Student: A tryptophan sits in a loop at this site on our target, a protein tyrosine phosphatase. Here is the target sequence: MSEPYRVTFVCSGNICRSPMAEAVFRRCVAQAGLDGQVEVDSSGTGSWHVGEPADWRAVEALRGRGYACDHRARQFSADWFDRYDLIVAMDQGHVRALRRLAPDTQAAWKVRLLREFDPAAGDDLDVPDPYYGGQADFEHVLDLIEAACPALLDEVRRGLKEKSASSRHPAELPGQPAEGGGPTTGPAATPLPGEPR

And here is the starting design, a minibinder of 76 residues: MTNEEQYILYLHQLKQAKDHYGFILREYQDAKANPGNWTKEEVKGIIKELPQLKRIKKELKKLIKAQALKVLRDNQ

The predicted pose of the binder on its target:
């Protein structure tokens, strides 16, 4: 088996939304028998909580649903784009920050919105920031994360298969893994996540 | 949580709101100076976020003042 498929969840401070998403998805991966092949972590676009544990309200919400959380906040660095196969942003502001940090289009293509994977989501694909709210806001965030996880796991399975095939003979997989279902015509045919139009 | 602990939490929350506002304000200023570097949707998001953060800062300042009085009463 080649290198693991690496997924990171990204919010602003990395103490609320993204640690909760990390915990939920890590269990989803383990229940699917993929924890030897898929690695899950999280980070933030800002630095203001680096080194801090997850917010106690996030931990309480996770514990109440049986999730484990052992976490220290980190700031996403520009050189980490090569480290991850999938970068899952919690809201449009995180997509915006990550895309401006990305060194090129291939790196930016790795950025997806979490709620893109929620089949019941409407036009609002943001996971709201619970930090300034109460426990009910954290429970709501968990609901949104859990709703997205099944389809996210399907995407990770597809990506894992493609990554394994590429690592055997990188030159034998022309173009497809980098684009997934990308455009064959004009530069804007398949816009990156968070690029409207 | 004691009144003093709540007061300190509000101070930390205000600092984060200020830092986050500063980040978004820099995006706004860049979007005004370099409009071709930003999509319409990106600008729309920036314009939506600034007043939300400004409101959060304002409410936290009110909460801090009220909480400071509770701490003073505890120390009498």
């Amino acid at each position: 088996m080649s290198e693991p498929y690496r997924v990171t969840f990204v919010c602003s401070g990395n103490i609320c939304r993204s640690p909760m998403a990390e915990a939920v998805f890590r269990r989803c991966v383990a229940q699917a028998g993929l924890d030897g092949q898929v690695e899950v972590d999280s980070s933030g676009t800002g630095s203001w909580h680096v080194g801090e544990p997850a917010d106690w309200r996030a931990v309480e919400a996770l514990r109440g649903r049986g999730y484990a959380c052992d976490h220290r906040a980190r700031q996403f660095s520009a050189d980490w784009f090569d480290r991850y196969d999938l970068i899952v942003a919690m809201d449009q502001g995180h997509v915006r920050a990550l895309r401006r940090l990305a060194p090129d289009t291939q790196a930016a293509w790795k950025v997806r919105l979490l709620r893109e994977f929620d089949p019941a989501a409407g036009d609002d694909l943001d996971v709201p920031d619970p930090y300034y709210g109460g426990q009910a806001d954290f429970e709501h965030v968990l609901d949104l994360i859990e709703a997205a996880c099944p389809a996210l796991l399907d995407e990770v399975r597809r990506g894992l298969k493609e990554k394994s095939a590429s690592s055997r003979h990188p030159a034998e997989l022309p173009g497809q893994p980098a684009e997934g279902g990308g455009p064959t015509t004009g530069p804007a045919a398949t816009p990156l996540p968070g690029e409207p139009r | 949580m004691t009144n003093e602990e709540q007061y300190i939490l509000y101070l930390h929350q205000l600092k984060q709101a200020k830092d986050h506002y500063g980040f978004i304000l820099r995006e706004y200023q860049d979007a005004k100076a370099n409009p071709g570097n930003w999509t319409k949707e990106e600008v729309k998001g920036i314009i939506k976020e600034l007043p939300q953060l400004k409101r959060i800062k304002k409410e936290l300042k009110k909460l801090i003042k009220a909480q400071a009085l509770k701490v003073l009463r505890d120390n009498q």

Tutor: The structures are computer models, and each effect on binding is predicted from them, not measured. The starting design has no reliable placement on the target. Each mutant is built on the best design so far and compared with it.

Student: Is E27→D/E41→D likely to make the binder stickier toward the target?

Tutor: No, likely less sticky. The replacements, in binder helices 1 and 2 respectively, keep the negative charge but shorten the side chain. Neither design docks convincingly, so contacts cannot explain the drop. The starting design stays.

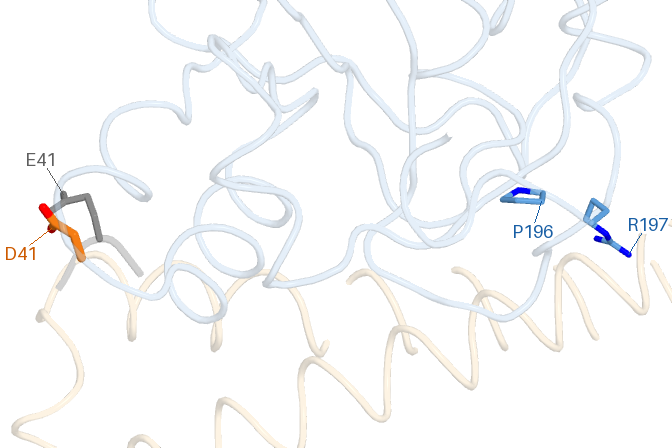
E41→D near target P196 and R197, with the old side chain gray, the new one orange and the target's residues blue. In every panel, a dashed line is a polar contact in that particular model; a bond that most other predictions lack is treated as absent in the text.

Student: Pick the right word for the H12→N mutant's predicted binding: stronger or weaker?

Tutor: Stronger. With a small amide replacing the histidine ring in helix 1, the binder takes up a defined position. Its N12 only grazes target Y131, which hardly explains the gain. H12→N is carried forward.

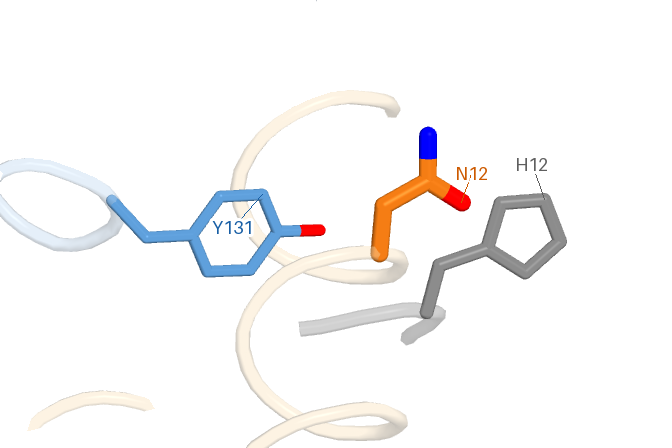
H12→N beside target Y131.

Student: What's the predicted binding outcome of H20→F/E27→Q?

Tutor: A large reduction. In helix 1, H20 rests against target W48, while E27 lies along target R96 and forms a salt bridge with it. Phenylalanine lacks histidine's polar nitrogens, glutamine lacks the charge, and the mutant has no dependable binding position. Either loss could be responsible, and neither replacement is kept.

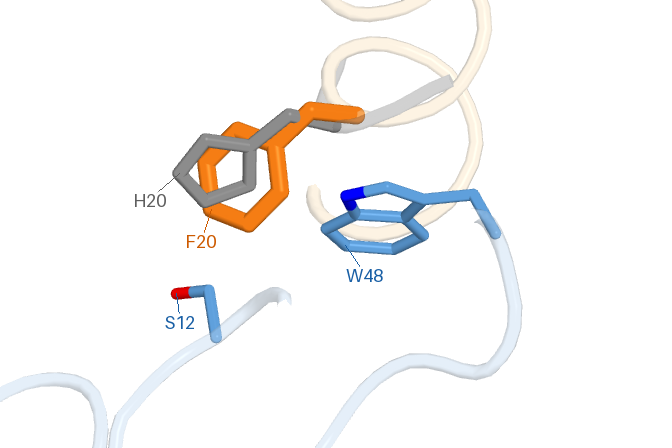
H20→F with target S12 and W48, the mutant overlaid on the earlier design's pose.

Student: Is the P51→A mutant worth pursuing for binding?

Tutor: Yes, it's predicted to bind far better. Position 51, in helix 2, makes no lasting contact with the target as either residue, yet the binder shifts on the site. Proline disrupts helical hydrogen bonding and alanine favors it, so a more regular helix may present the binding face better. P51→A joins H12→N in the best design so far.

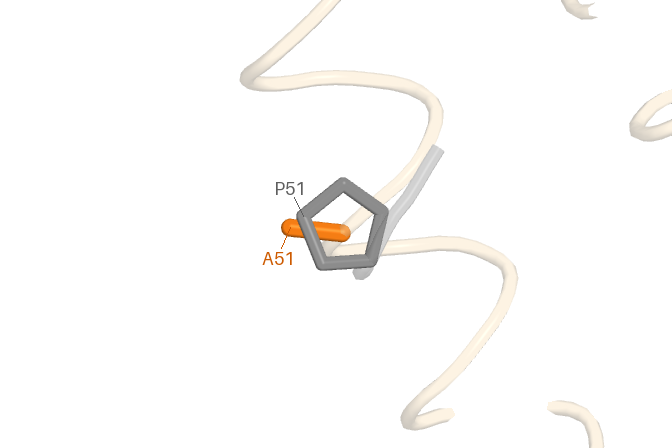
P51→A, with no target residue close enough to draw.

Student: Is H20→W likely to make the binder stickier?

Tutor: No, likely far less sticky. Binder H20 lies against target W48, and with tryptophan there the model no longer settles on a placement. The double ring may be too bulky for that space. Histidine stays.

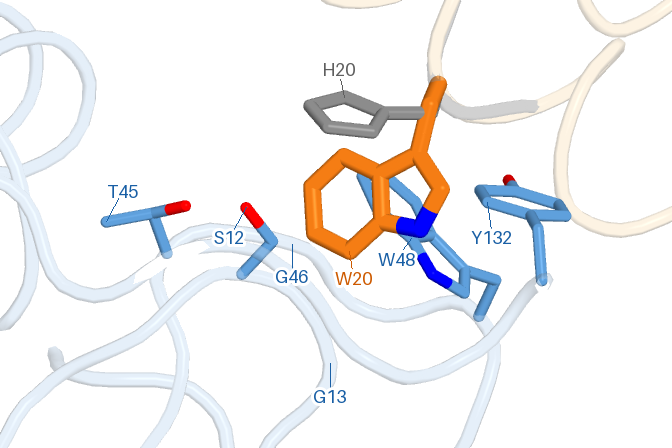
H20→W overlaid on the earlier design's pose, among target residues including T45, G46, W48 and Y132.

Student: Stronger or weaker: what's expected of Q16→H/H20→E?

Tutor: Neither; about equal. In helix 1, Q16 contacts target W48 and Y131 and hydrogen-bonds to H49 and Y132. Histidine there bonds to target W48 and H49 and leans on W48, Y131 and Y132. Binder E20 still touches W48 and adds hydrogen bonds to target S12 and Y132, but sits near the target's negatively charged D129. Repulsion may cancel the benefit, though the two replacements' effects can't be separated. Neither is adopted.

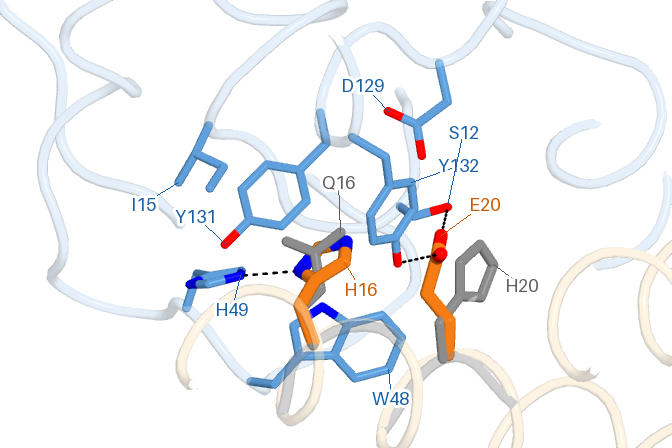
Q16→H/H20→E among target residues including S12, W48, H49, D129, Y131 and Y132.

Student: What's the computed binding outcome of I24→Q?

Tutor: A large reduction. I24, in helix 1, only brushes target R96, yet the glutamine mutant cannot be placed reliably. So light a contact explains little; perhaps isoleucine's hydrophobic bulk helps hold the binder's helices together. I24 remains.

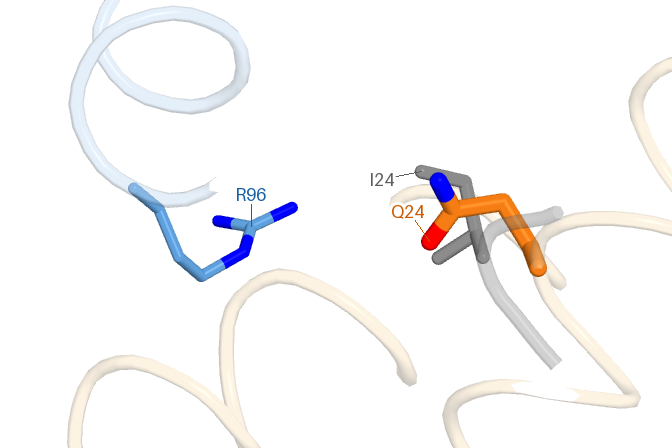
I24→Q near target R96.

Student: Is A17→L worth pursuing for binding?

Tutor: No, it's predicted to bind worse. Either residue at this helix 1 position sits against target Y132 and hydrogen-bonds to it through the binder's backbone. Elsewhere, binder Q16 gains packing against target H49, while binder L60 loses touch with Y132. The larger leucine may wedge helix 2 away from that tyrosine. Alanine is retained.

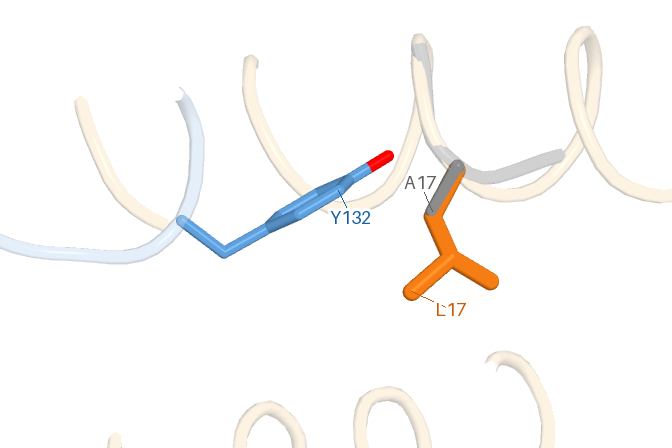
A17→L beside target Y132.

Student: Would E41→I be expected to make the binder stickier?

Tutor: No, likely unchanged. Neither glutamate nor isoleucine at this helix 2 position engages the target consistently, which probably explains why trading charge for hydrophobicity matters so little. The best design so far stands.

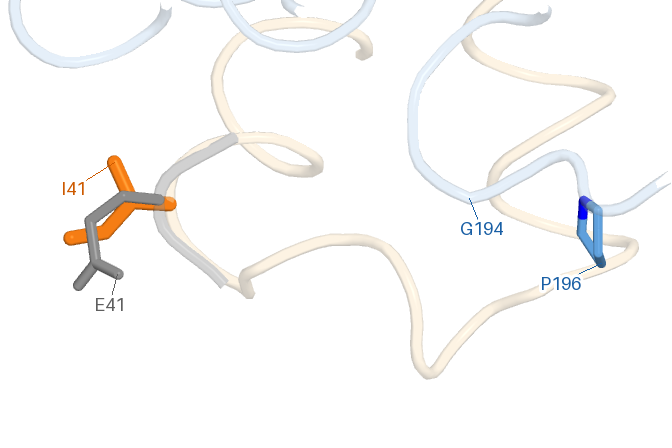
E41→I near target G194 and P196.

Student: Which word fits the predicted binding of E42→D, stronger or weaker?

Tutor: Neither; about equal. E42, in helix 2, rests on target R96 and forms a salt bridge with target R99. The shorter aspartate keeps the R96 contact but loses the bridge, and the backbone hydrogen bond from binder N37 to target R100 also goes. Those links appear dispensable here. E42 stays.

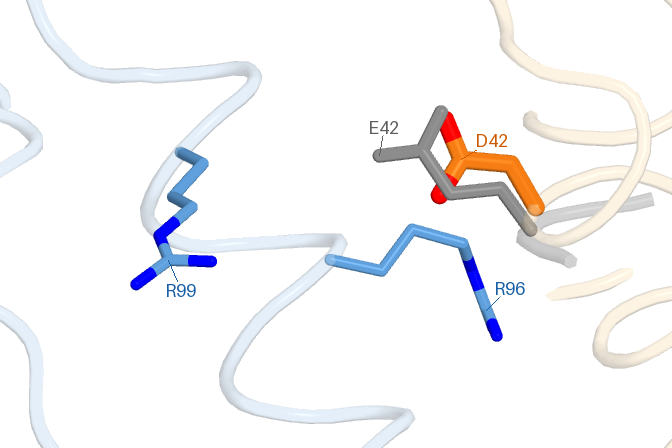
E42→D with target R96 and R99.

Student: What's the modelled binding outcome of N12→F/I46→D?

Tutor: A large reduction. Binder N12 skims target Y131, and I46, in helix 2, presses against target R96; the mutant has no credible docking. Aspartate might seem a good partner for arginine, but it gives up hydrophobic packing and suits helices poorly. The bulky phenylalanine could also be to blame. Both are dropped.

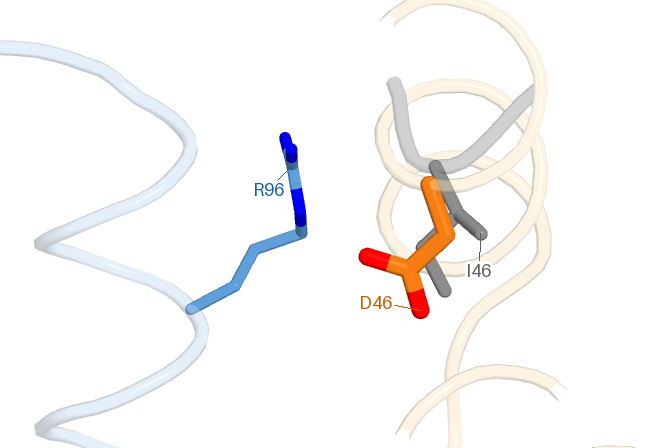
I46→D beside target R96.

Student: Is Q16→M worth pursuing?

Tutor: No, it's expected to bind worse. Methionine preserves the packing against target W48 and Y131 but loses glutamine's hydrogen bonds to H49 and Y132. That suggests binder position 16 needs polar groups as well as a fitting shape. Methionine is set aside.

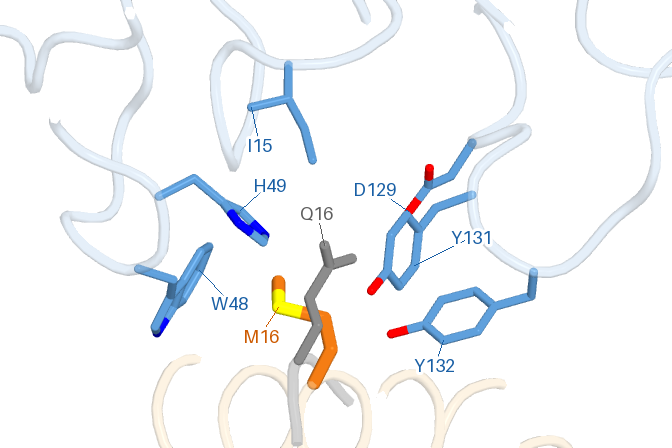
Q16→M among target residues including W48, H49, Y131 and Y132.

Student: Is I46→Y/L53→V likely to make the binder stickier?

Tutor: No, likely far less sticky. In helix 2, I46 meets target R96 and L53 lightly touches target Y132, whereas the mutant's placement is uncertain. Tyrosine may crowd the target's helix, or the smaller, branched valine may weaken the binder's own. The pair doesn't tell us which, and neither goes forward.

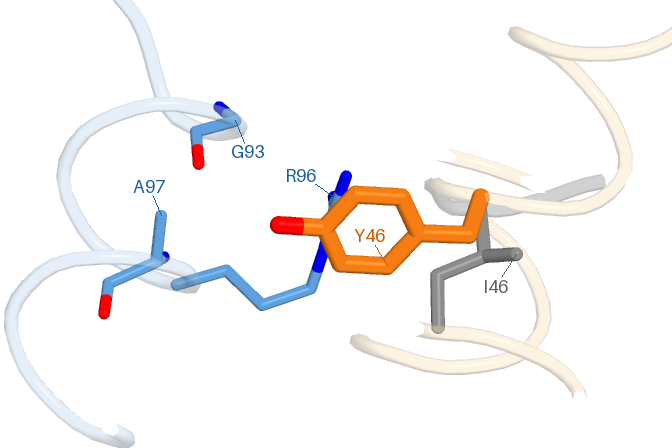
I46→Y with target G93, R96 and A97, the mutant overlaid on the earlier design's pose.

Student: Is binding predicted to be stronger or weaker with Q16→N/E49→D?

Tutor: Stronger. Both side chains shorten while keeping their chemistry. Binder N16 retains the hydrogen bonds to target H49 and Y132 and the packing against Y131, and it hydrogen-bonds to W48 where glutamine only rested on it. In helix 2, D49 maintains the salt bridge to target R96. The new hydrogen bond is a plausible cause, but the credit belongs to the pair, and both are carried forward.

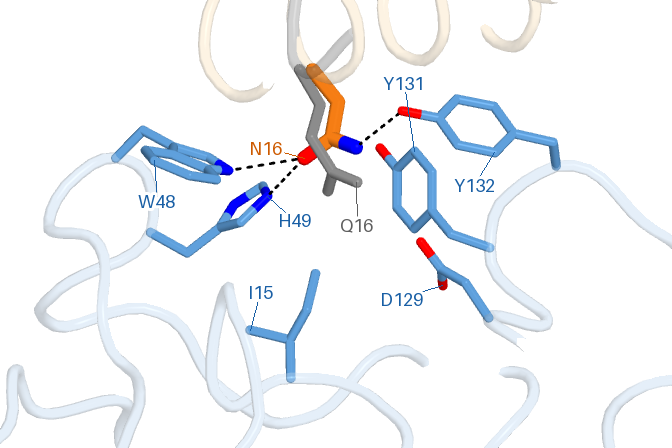
Q16→N among target residues including W48, H49, Y131 and Y132.

Student: What's the expected binding outcome of N37→Q?

Tutor: No meaningful shift. N37, in the binder's loop, hydrogen-bonds through its backbone to target R100. Glutamine instead offers that arginine a side-chain hydrogen bond and some packing, apparently an even trade. N37 is kept.

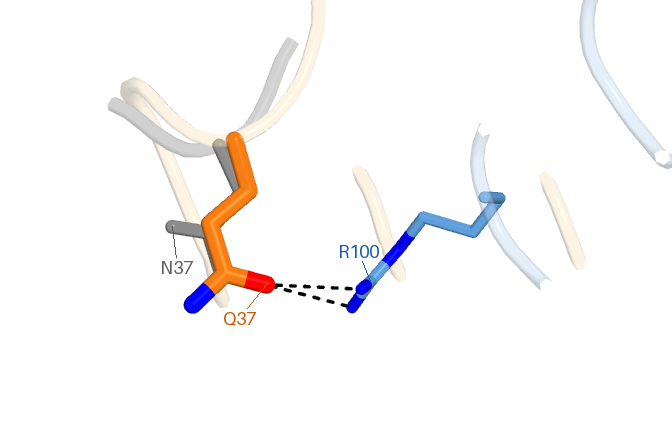
N37→Q beside target R100.

Student: Is the N12→R/N37→K mutant worth pursuing?

Tutor: Not for binding; it's predicted to be unchanged. Binder R12 only grazes target Y131, as asparagine does, and K37 keeps the backbone hydrogen bond to target R100. Neither contact seems to gain from a positive side chain, so the best design so far holds.

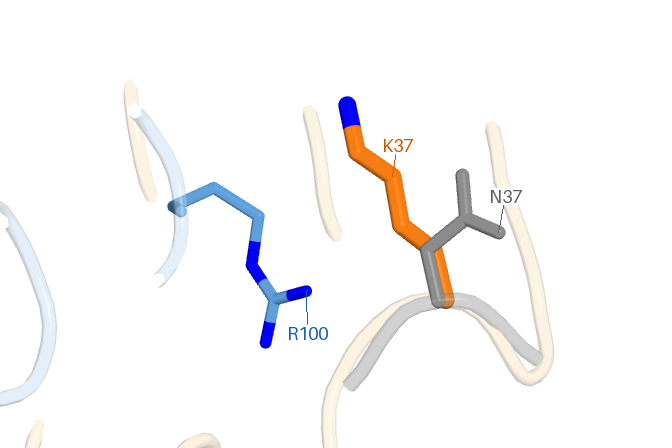
N37→K beside target R100.

Student: Which design comes out best overall?

Tutor: The one carrying H12→N/Q16→N/E49→D/P51→A. It is predicted to bind far better than the starting design, with a confidently modelled interface. Its sequence is: MTNEEQYILYLNQLKNAKDHYGFILREYQDAKANPGNWTKEEVKGIIKDLAQLKRIKKELKKLIKAQALKVLRDNQ

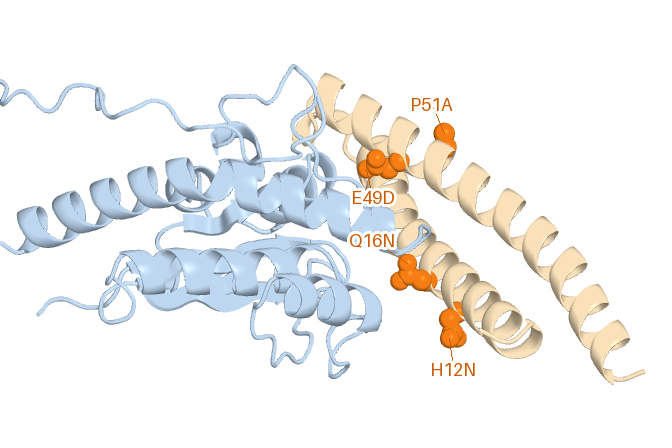
The final complex, with the target pale blue, the binder pale orange and the side chains of H12→N/Q16→N/E49→D/P51→A as orange spheres.

Student: So what does this target want from a binder?

Tutor: The predictions favor covering two patches. One is the target's aromatic loop residues. Binder D19, H20 and F23 gather around target W48, with F23 also reaching T45, G46 and A97. Binder Q13 meets target Y131 and Y132, while A17, I56 and L60 lie against Y132. Here the models prefer a hydrogen-bonding side chain such as asparagine at binder position 16, a small one at 17 and a modestly sized polar one at 20.

The other patch centers on target R96, in a helix. Binder E27 and D49 supply acidic partners, and W38, E42 and I46 pack around it. Behind these contacts, the predictions favor hydrophobic isoleucine at binder position 24 and helix-friendly alanine over proline at 51. Asparagine is preferred to histidine at 12, while 37, 41 and 42 tolerate the replacements tried.

The predictions argue against methionine at 16, leucine at 17, tryptophan at 20 and glutamine at 24. They also suggest leaving E27 and I46 alone, though that evidence comes only from paired replacements.